# A nanobody against Paenibacillus Immunity protein 50

The starting design was a 118-residue nanobody (VHH) that could not be placed with confidence anywhere on its target, Immunity protein 50 from Paenibacillus.

Target sequence: MNKYKALISDFDQAKRNFGYLTSFNLSRGTEIEGFQVTLQITLAQSTFDYGEQLSITFTGVKDLEVGQLTGLICWLYLDITDISKDQLEDIRFKVVEYENDIFSLYCSQIAFEIIGQELM

Starting nanobody: EVQLVESGGGLVQPGGSLTLSCAASGFTISYVFMAWYRQAPGKKRELVAAILALDDTKYMDSVKGRFTISRDNAKNSVYLQMNSLRAEDTAVYYCARFLAFNGNIYSWGQGTLVTVSS

Folding the sequences together gives this model.
């Protein structure tokens, strides 16, 4: 299995129980990254107790389209397609939130991690 | 608990080599970004090298060609191979994890001292 398909498979498994968007952070990288655009989001398992969350970072973002972010909290459904064979540059993934049209983008890298909230 | 434990630092002569290691626990490094930073006395902490989720690498200009970052997902560890060391490489080296190059570092190790002197 090539590494892009393996990443998508592992991402789909990690995403399975996470969907409520709790943060949406758009930023531009430093000179070392060539000022690439980065989108970082977090998804919770429930609206009452965030507990563990899935943190996702899309790097090298192009053609970001954003829908209604301030509406009712909703469960995101993400489709990630490996498009590396169709591109001459570093664009490797197409990402679409398809149930609520919250965002879509192209990107070169995807990082993700399940994070927990620490008790004080 | 998330922990990053650096090792491999020490005293070395100019032109020498060292391998730094960073053992991670409490999280899996496979799909996160990992980096080495360093801090010399009286200077700000600076990015040395980073390895991204699909093993793409970034280096500061002064270490390109001399340093190599790598990871071993089975050992949940990140490495920095340092060759052709110079006095200006003397610093405490820190392992870090992060999700974006926007200044948000989620975890730091305690650091390992590298001293390059004749």
């Amino acid at each position: 299995m090539n590494k892009y398909k393996a990443l998508i498979s592992d991402f789909d498994q990690a995403k399975r129980n996470f969907g409520y968007l709790t943060s949406f952070n758009l930023s531009r990288g430093t000179e070392i990254e060539g000022f690439q655009v980065t989108l970082q989001i977090t998804l919770a398992q429930s609206t009452f107790d965030y507990g563990e969350q899935l943190s996702i970072t899309f790097t090298g973002v192009k053609d970001l389209e954003v829908g209604q972010l301030t509406g009712l909290i909703c469960w995101l459904y993400l489709d990630i397609t490996d498009i590396s064979k169709d591109q001459l540059e570093d664009i490797r993934f197409k990402v679409v939130e398809y149930e609520n049209d919250i965002f879509s983008l192209y990107c070169s890298q995807i990082a993700f991690e399940i994070i927990g909230q620490e008790l004080m | 608990e998330v922990q990053l434990v650096e090792s491999g630092g020490g005293l070395v002569q100019p032109g020498g080599s060292l391998t730094l290691s960073c053992a991670a626990s409490g999280f899996t490094i496979s799909y996160v970004f990992m980096a080495w930073y360093r801090q010399a006395p009286g200077k700000k902490r600076e990015l040395v090298a980073a390895i991204l989720a699909l093993d793409d690498t970034k280096y500061m200009d002064s270490v390109k060609g001399r340093f190599t970052i790598s990871r071993d997902n089975a050992k949940n560890s990140v490495y920095l191979q340092m060759n052709s060391l110079r006095a200006e490489d003397t610093a405490v080296y820190y392992c870090a994890r992060f999700l974006a190059f926007n200044g948000n570092i989620y975890s730091w190790g305690q650091g390992t001292l590298v001293t390059v002197s004749s």

All structures and all gains or losses in binding were computed, and none was checked by experiment. Residues are numbered sequentially along each chain, without an antibody numbering scheme. Every mutation was in the binder, and each mutant was made from and compared with the incumbent, the best design up to that point.

## V32->A + Y106->R

These mutations shortened V32 in CDR1 and exchanged the aromatic Y106 in CDR3 for a positive charge. Without a reliable starting pose, neither residue had known partners.

The mutant was expected to be a weaker binder, and the starting design stayed. Its placement was also uncertain, so no contact could explain the result.

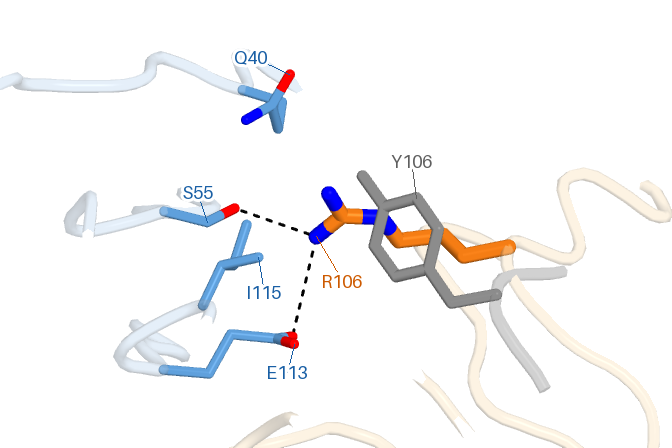
Y106->R near target Q40, S55, E113 and I115, with the old side chain in gray, the new one in orange and target residues in blue. In every panel, a dashed line is a polar contact in that particular model; the text follows the consensus of the predictions, so the two can differ.

## A53->M + L54->D

In CDR2, A53 became a long, flexible methionine and the hydrophobic L54 became an acid. Their earlier contacts were likewise unknown.

A weaker binder was expected, and the pair was dropped. Again no dependable pose emerged to show why.

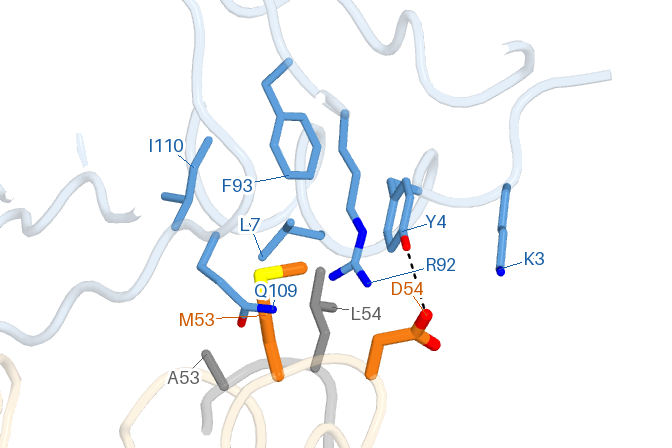
A53->M and L54->D, with target K3, Y4, L7, R92, F93 and Q109.

## A53->P + Y106->R

The CDR3 arginine was now paired with a proline in CDR2, still on a design with no assignable contacts.

This mutant was expected to be a stronger binder and became the incumbent. It took a defined pose, with P53 resting against Q109 and A111 on a target strand and forming a backbone hydrogen bond to Q109. Binder R106 made a salt bridge with target E113. Proline restricts the backbone and may have held CDR2 in a shape suited to that strand, although this pair alone could not apportion the credit.

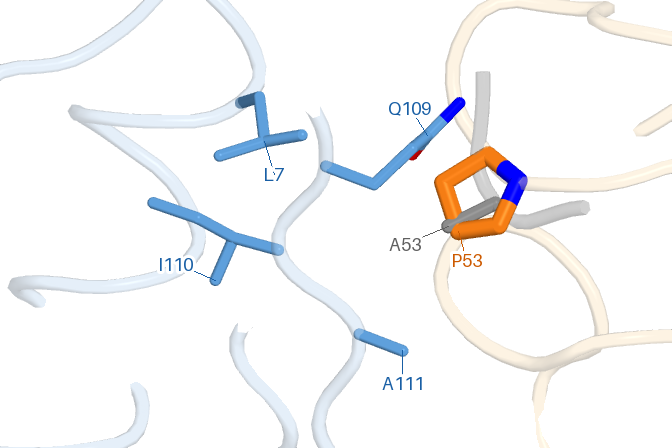
A53->P beside target L7, Q109, I110 and A111.

## K58->R + I105->P

Binder K58 in CDR2, which only grazed target E33, became arginine. I105 in CDR3, which had no lasting target contact, became proline.

The result was expected to be a weaker binder and was set aside. R58 lay against target I32, while P105 found no partner. Proline might have distorted CDR3, but the contacts did not reveal which mutation was costly.

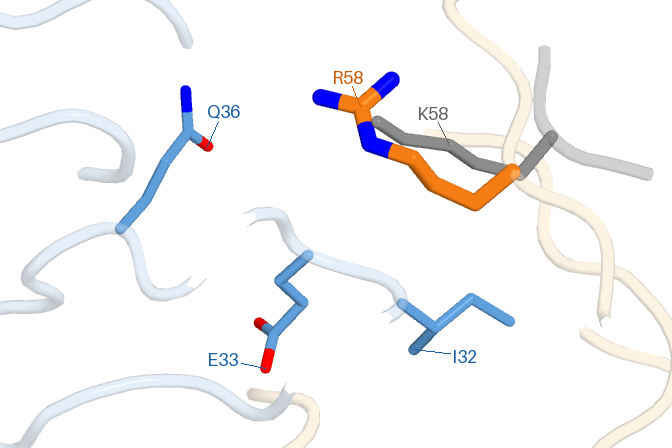
K58->R near target I32, E33 and Q36.

## F33->I + I105->P

The same proline replaced the unengaged I105, this time alongside an isoleucine in place of CDR1's F33, whose ring lay on target A111.

The incumbent held, as this mutant was expected to be a weaker binder. Neither new residue kept steady contact with the target, and binder L99 lost its backbone hydrogen bond to target T57. Both mutants carrying P105 had fallen behind, suggesting a strained CDR3, though the proline was never tested alone.

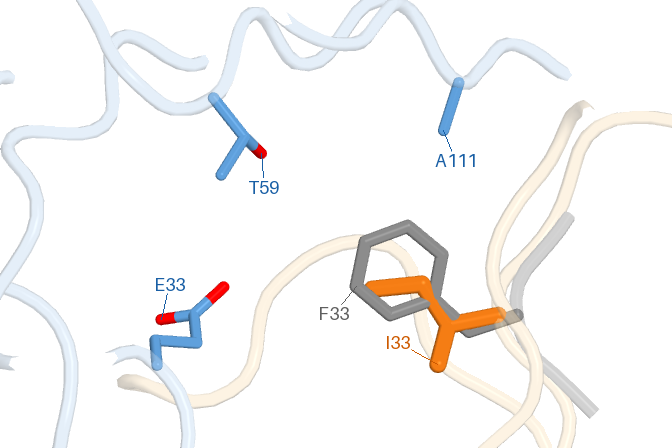
F33->I with target E33, T59 and A111.

## Y31->V + P53->H

Y31 in CDR1 nestled against target L7, D10 and F112, hydrogen bonding to D10 and pairing backbone to backbone with F112. It became valine, while P53, seated on target Q109 and A111, became histidine.

A far weaker binder was expected, and neither mutation was kept. The nanobody could no longer be placed reliably. Valine lacks tyrosine's reach and hydroxyl, and histidine is bulkier and less constrained than proline, so either or both could have undone the fit.

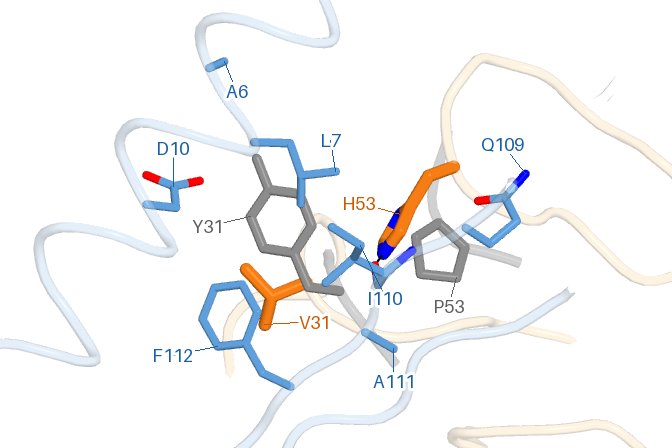
Y31->V and P53->H among target L7, D10, Q109, A111 and F112.

## F33->L + F98->I

Two phenylalanines became smaller aliphatic residues. F33 in CDR1 had touched target A111, whereas F98 in CDR3 had no persistent partner.

Expected to be a stronger binder, this mutant took over as incumbent. L33 reached both T57 and A111 of the target, and I98 stayed out of contact. Binder L52 gained packing on target T59, as did binder L99 on Q40, while binder L54 left target F93 and N102 lost its hydrogen bond to target S27. The smaller side chains may have let the loops settle better on the target's strands.

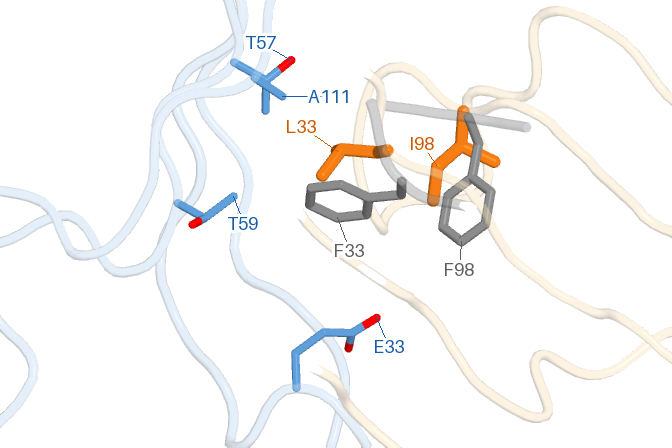
F33->L and F98->I, with target E33, T57, T59 and A111.

## K58->R + F101->L

Both K58 in CDR2 and F101 in CDR3 leaned on E33 in a target loop. The first kept its charge as arginine, and the second lost its ring as leucine.

The pair was expected to give a weaker binder and was not carried forward. R58 hydrogen bonded to target Q36, L101 still met E33, and binder N102 regained its bond to target S27. At target Q109, packing passed from binder P53 to D56. Loosening the proline's seat may have outweighed the added hydrogen bonds.

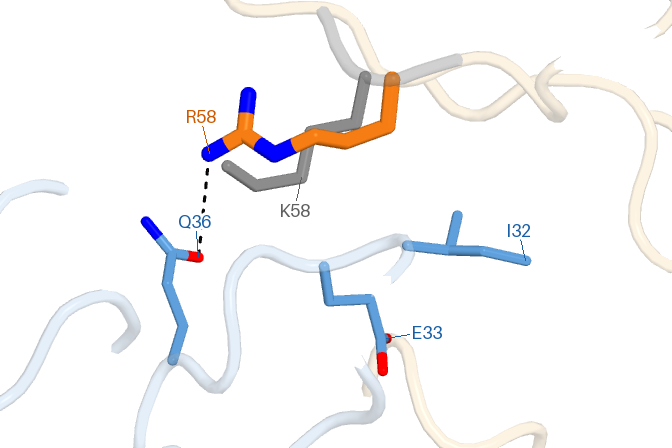
K58->R alongside target I32, E33 and Q36.

## F101->Y + R106->Y

Tyrosine went into two CDR3 positions. F101 had rested on target E33, and R106 now lay along target I115 with a salt bridge to E118.

This mutant was expected to be a weaker binder, leaving the incumbent in place. The pose shifted: Y101 met target N25 and Q40 and made a backbone hydrogen bond to S27, while Y106 met target E113 and L119. Binder L33 and A50 moved onto target I32, and the contacts of L33 and L52 with target T57, A111 and T59 disappeared. That trade of strand packing for loop packing was plausibly a poor one.

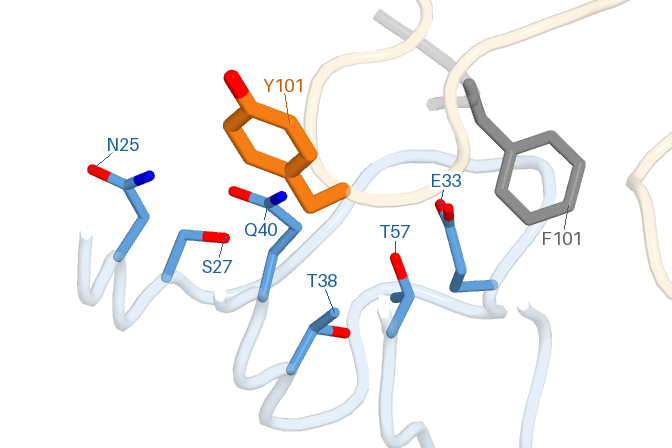
F101->Y, with the old binder laid onto the new pose, near target N25, S27, E33 and Q40.

## I98->F

This single mutation restored the original phenylalanine in CDR3, where I98 had no regular contact with the target.

The revertant was expected to be a far weaker binder, so I98 stayed. F98 and binder A50 reached target I32 in a shifted pose, and binder L54 gained contacts with target K3 and F93. However, L33 left target T57, L52 left T59, and P53 lost its hydrogen bond to Q109. Position 98 thus mattered even without a contact in the incumbent, probably because the larger ring favored a poorer seating of the whole nanobody.

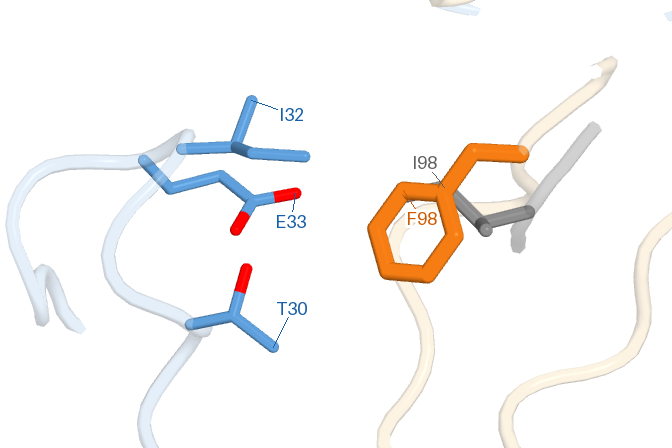
I98->F near target T30, I32 and E33.

## V32->A + L33->I

In CDR1, V32, which pressed on target E113, was trimmed to alanine. Its neighbor L33, spanning target T57 and A111, became the beta-branched isoleucine.

A stronger binder was expected, and this became the incumbent. A32 only brushed target F112 and E113, I33 kept both of leucine's partners, and binder L99 gained packing on E113. Trimming position 32 may have made room for L99, although the two mutations were not separated. Each substitution's new residue had appeared in a losing pair, so the surrounding sequence apparently mattered.

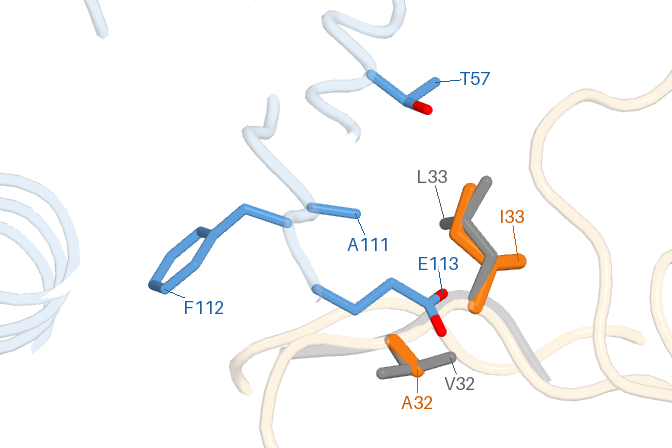
V32->A and L33->I, with target T57, A111, F112 and E113.

## Y31->M + A32->R

Methionine replaced Y31, with its packing and hydrogen bonds among target L7, D10 and F112. Arginine replaced A32, which skimmed target F112 and E113.

The mutant was expected to be a far weaker binder and was discarded. No trustworthy pose remained. Methionine could not reproduce the tyrosine's side-chain bond to D10, and arginine may have been too large despite the nearby acid E113. Either could have accounted for the loss.

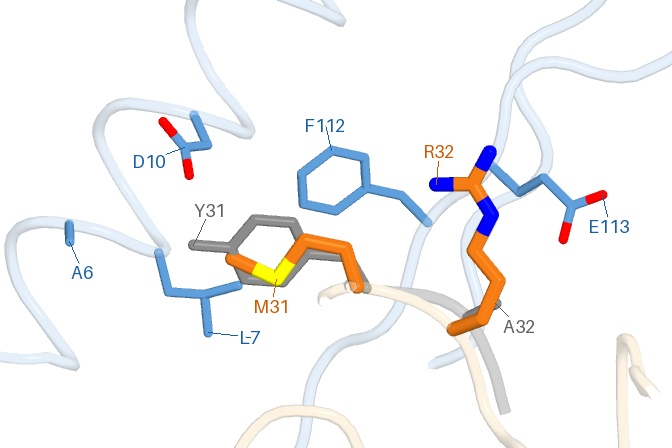
Y31->M and A32->R among target A6, L7, D10, F112 and E113.

## Y59->W + L99->I

Y59 in CDR2, in glancing contact with target I32, was enlarged to tryptophan. L99 in CDR3, which lay across target Q40, S55 and E113 with a backbone hydrogen bond to T57, became isoleucine.

The expectation was a weaker binder, and the incumbent stood. W59 made no more of I32 than tyrosine had. I99 retained Q40 and the backbone bond but lost S55 and E113, suggesting that leucine, branching farther from the backbone, covered this surface better.

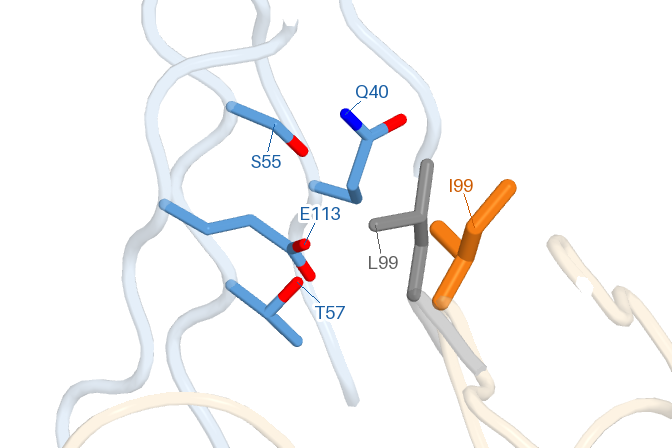
L99->I with target Q40, S55, T57 and E113.

## P53->A

P53 in CDR2 was returned to alanine on its own. It had been packed against target Q109 and A111, with a backbone hydrogen bond to Q109.

This one change was expected to make a far weaker binder, and proline was retained. A53 preserved the hydrogen bond but lost the packing, and a new contact from binder D56 to Q109 did not compensate. This isolated the proline's value, which probably came from both the fit of its ring and its restraint of the loop.

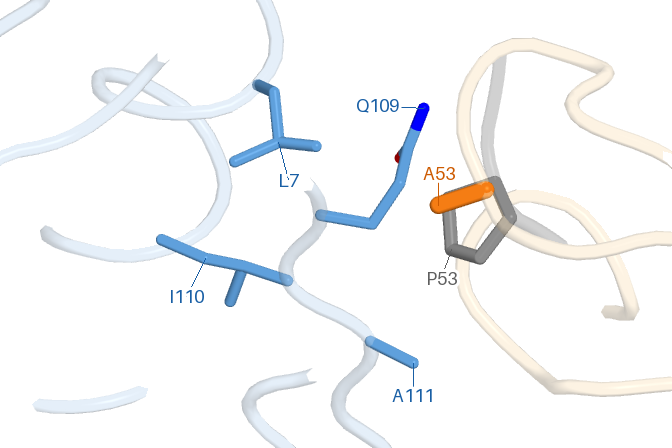
P53->A beside target L7, Q109, I110 and A111.

## I33->F + L99->Q

I33 in CDR1, lying on target T57 and A111, reverted to phenylalanine. L99 in CDR3, covering target Q40, S55 and E113 and bonded through the backbone to T57, became the polar glutamine.

Expected to be a far weaker binder, the mutant went no further. Its position on the target became uncertain. Added bulk and lost hydrophobic surface may have disrupted the packing around T57, but their shares could not be separated.

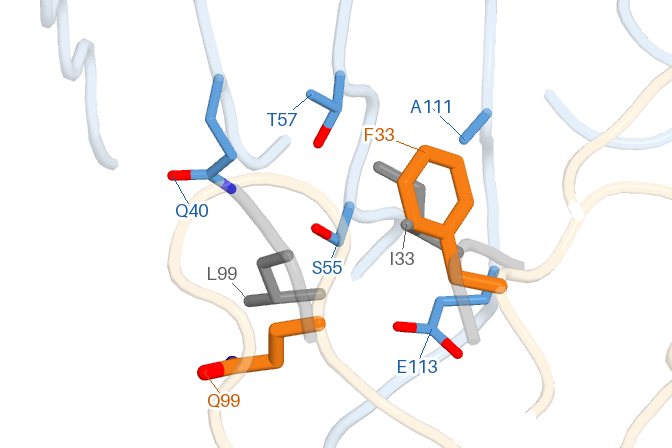
I33->F and L99->Q, with target Q40, S55, T57, A111 and E113.

## P53->A + R106->N

Alanine again replaced the proline on target Q109 and A111. In CDR3, R106, by now only grazing target I115, became the shorter, neutral asparagine.

Here too a far weaker binder was expected, and the incumbent remained. A53 kept the backbone bond and touched A111, N106 had no stable partner, and binder D56 packed against Q109 but lost its salt bridge to target R92. Removing the proline had already caused a large drop alone, so the effect of N106 was unclear.

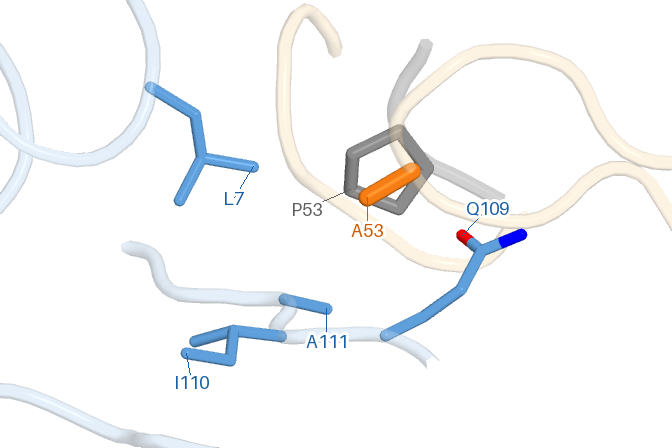
P53->A near target L7 and the Q109, I110 and A111 stretch.

## R106->Y

R106 in CDR3, with only its light touch on target I115, reverted to the original tyrosine.

The mutant was expected to be a stronger binder and became the incumbent. Y106 packed against I115, binder L99 joined it there, and binder R97 gained a hydrogen bond to the backbone of target I114. An aromatic ring probably suited this hydrophobic spot better than an arginine that no longer had a salt bridge. In hindsight, this cast suspicion on F101->Y in the earlier double-tyrosine mutant, though the background had since changed.

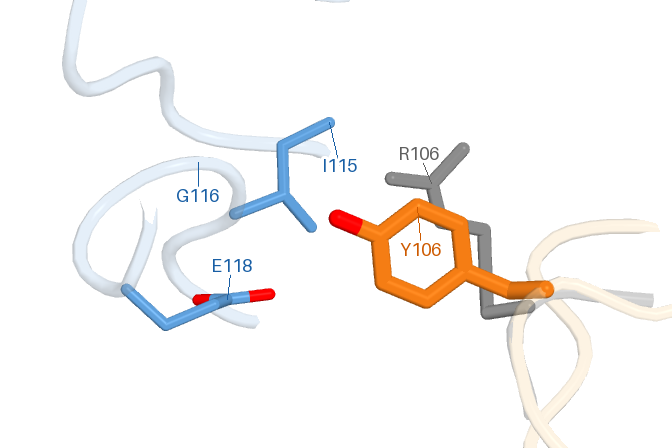
R106->Y beside target I115, G116 and E118.

## N102->S

N102 in CDR3, in marginal contact with target S27, was shortened to serine.

A weaker binder was expected, so asparagine stayed. S102 made no sustained contact, although binder R97 gained packing on target E113. Serine may have been too short to reach S27, but so small a contact change explained the result only weakly.

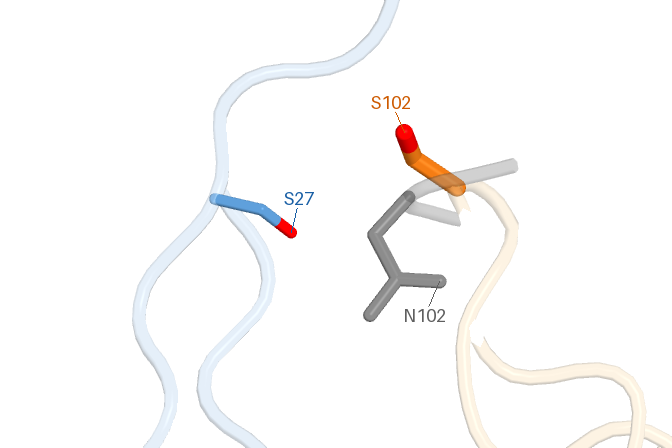
N102->S near target S27.

## V32->A + F33->I + A53->P + F98->I

The best design overall was the incumbent left by R106->Y, which differed from the start by these four mutations. It was expected to be a far stronger binder than the starting nanobody, and its interface was predicted with confidence.

Final nanobody: EVQLVESGGGLVQPGGSLTLSCAASGFTISYAIMAWYRQAPGKKRELVAAILPLDDTKYMDSVKGRFTISRDNAKNSVYLQMNSLRAEDTAVYYCARILAFNGNIYSWGQGTLVTVSS

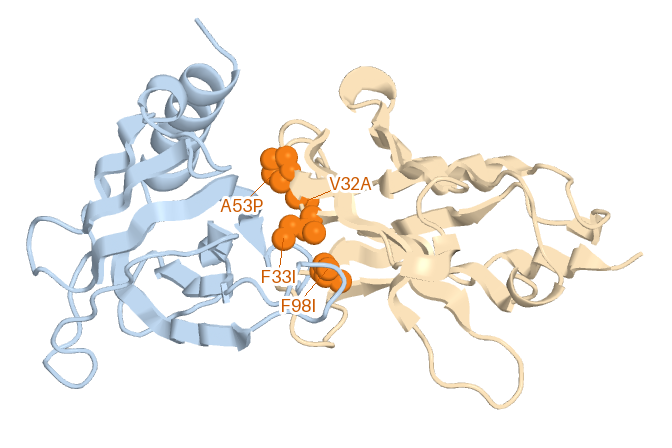
The whole final complex, with the target in pale blue, the binder in pale orange and side chains that differ from the start as orange spheres.

## What the predictions favored

The predictions favored a binder seated along the target strand from Q109 to I115 and across the neighboring strand residues Q40, T57 and T59. The best-supported choices, each isolated by a single mutation, were proline at binder position 53 against target Q109 and A111, isoleucine over phenylalanine at 98, tyrosine over arginine at 106 against target I115, and asparagine over serine at 102.

Paired mutations gave less direct support for tyrosine at binder position 31, linking the target's helical L7 and D10 to F112. They also favored a small residue at 32, an aliphatic one at 33 over target T57 and A111, and leucine at 99 across target Q40, E113 and I115.

Around this core, binder L52 packed on target T59 and Q109, L54 on the helix at K3, Y4 and L7, and F101 on E33. Salt bridges joined binder D56 to target R92 and binder R97 to target E113, though neither was probed by mutation. Binder D61 sat near the like-charged target E31, a possible liability that also went untested.

The predictions argued against replacing binder Y31, P53 or L99, against bulk at 32, 33 or 98, and, less certainly, against proline at 105. They also disfavored new contacts with the target's I32 loop that came at the expense of packing on the strands.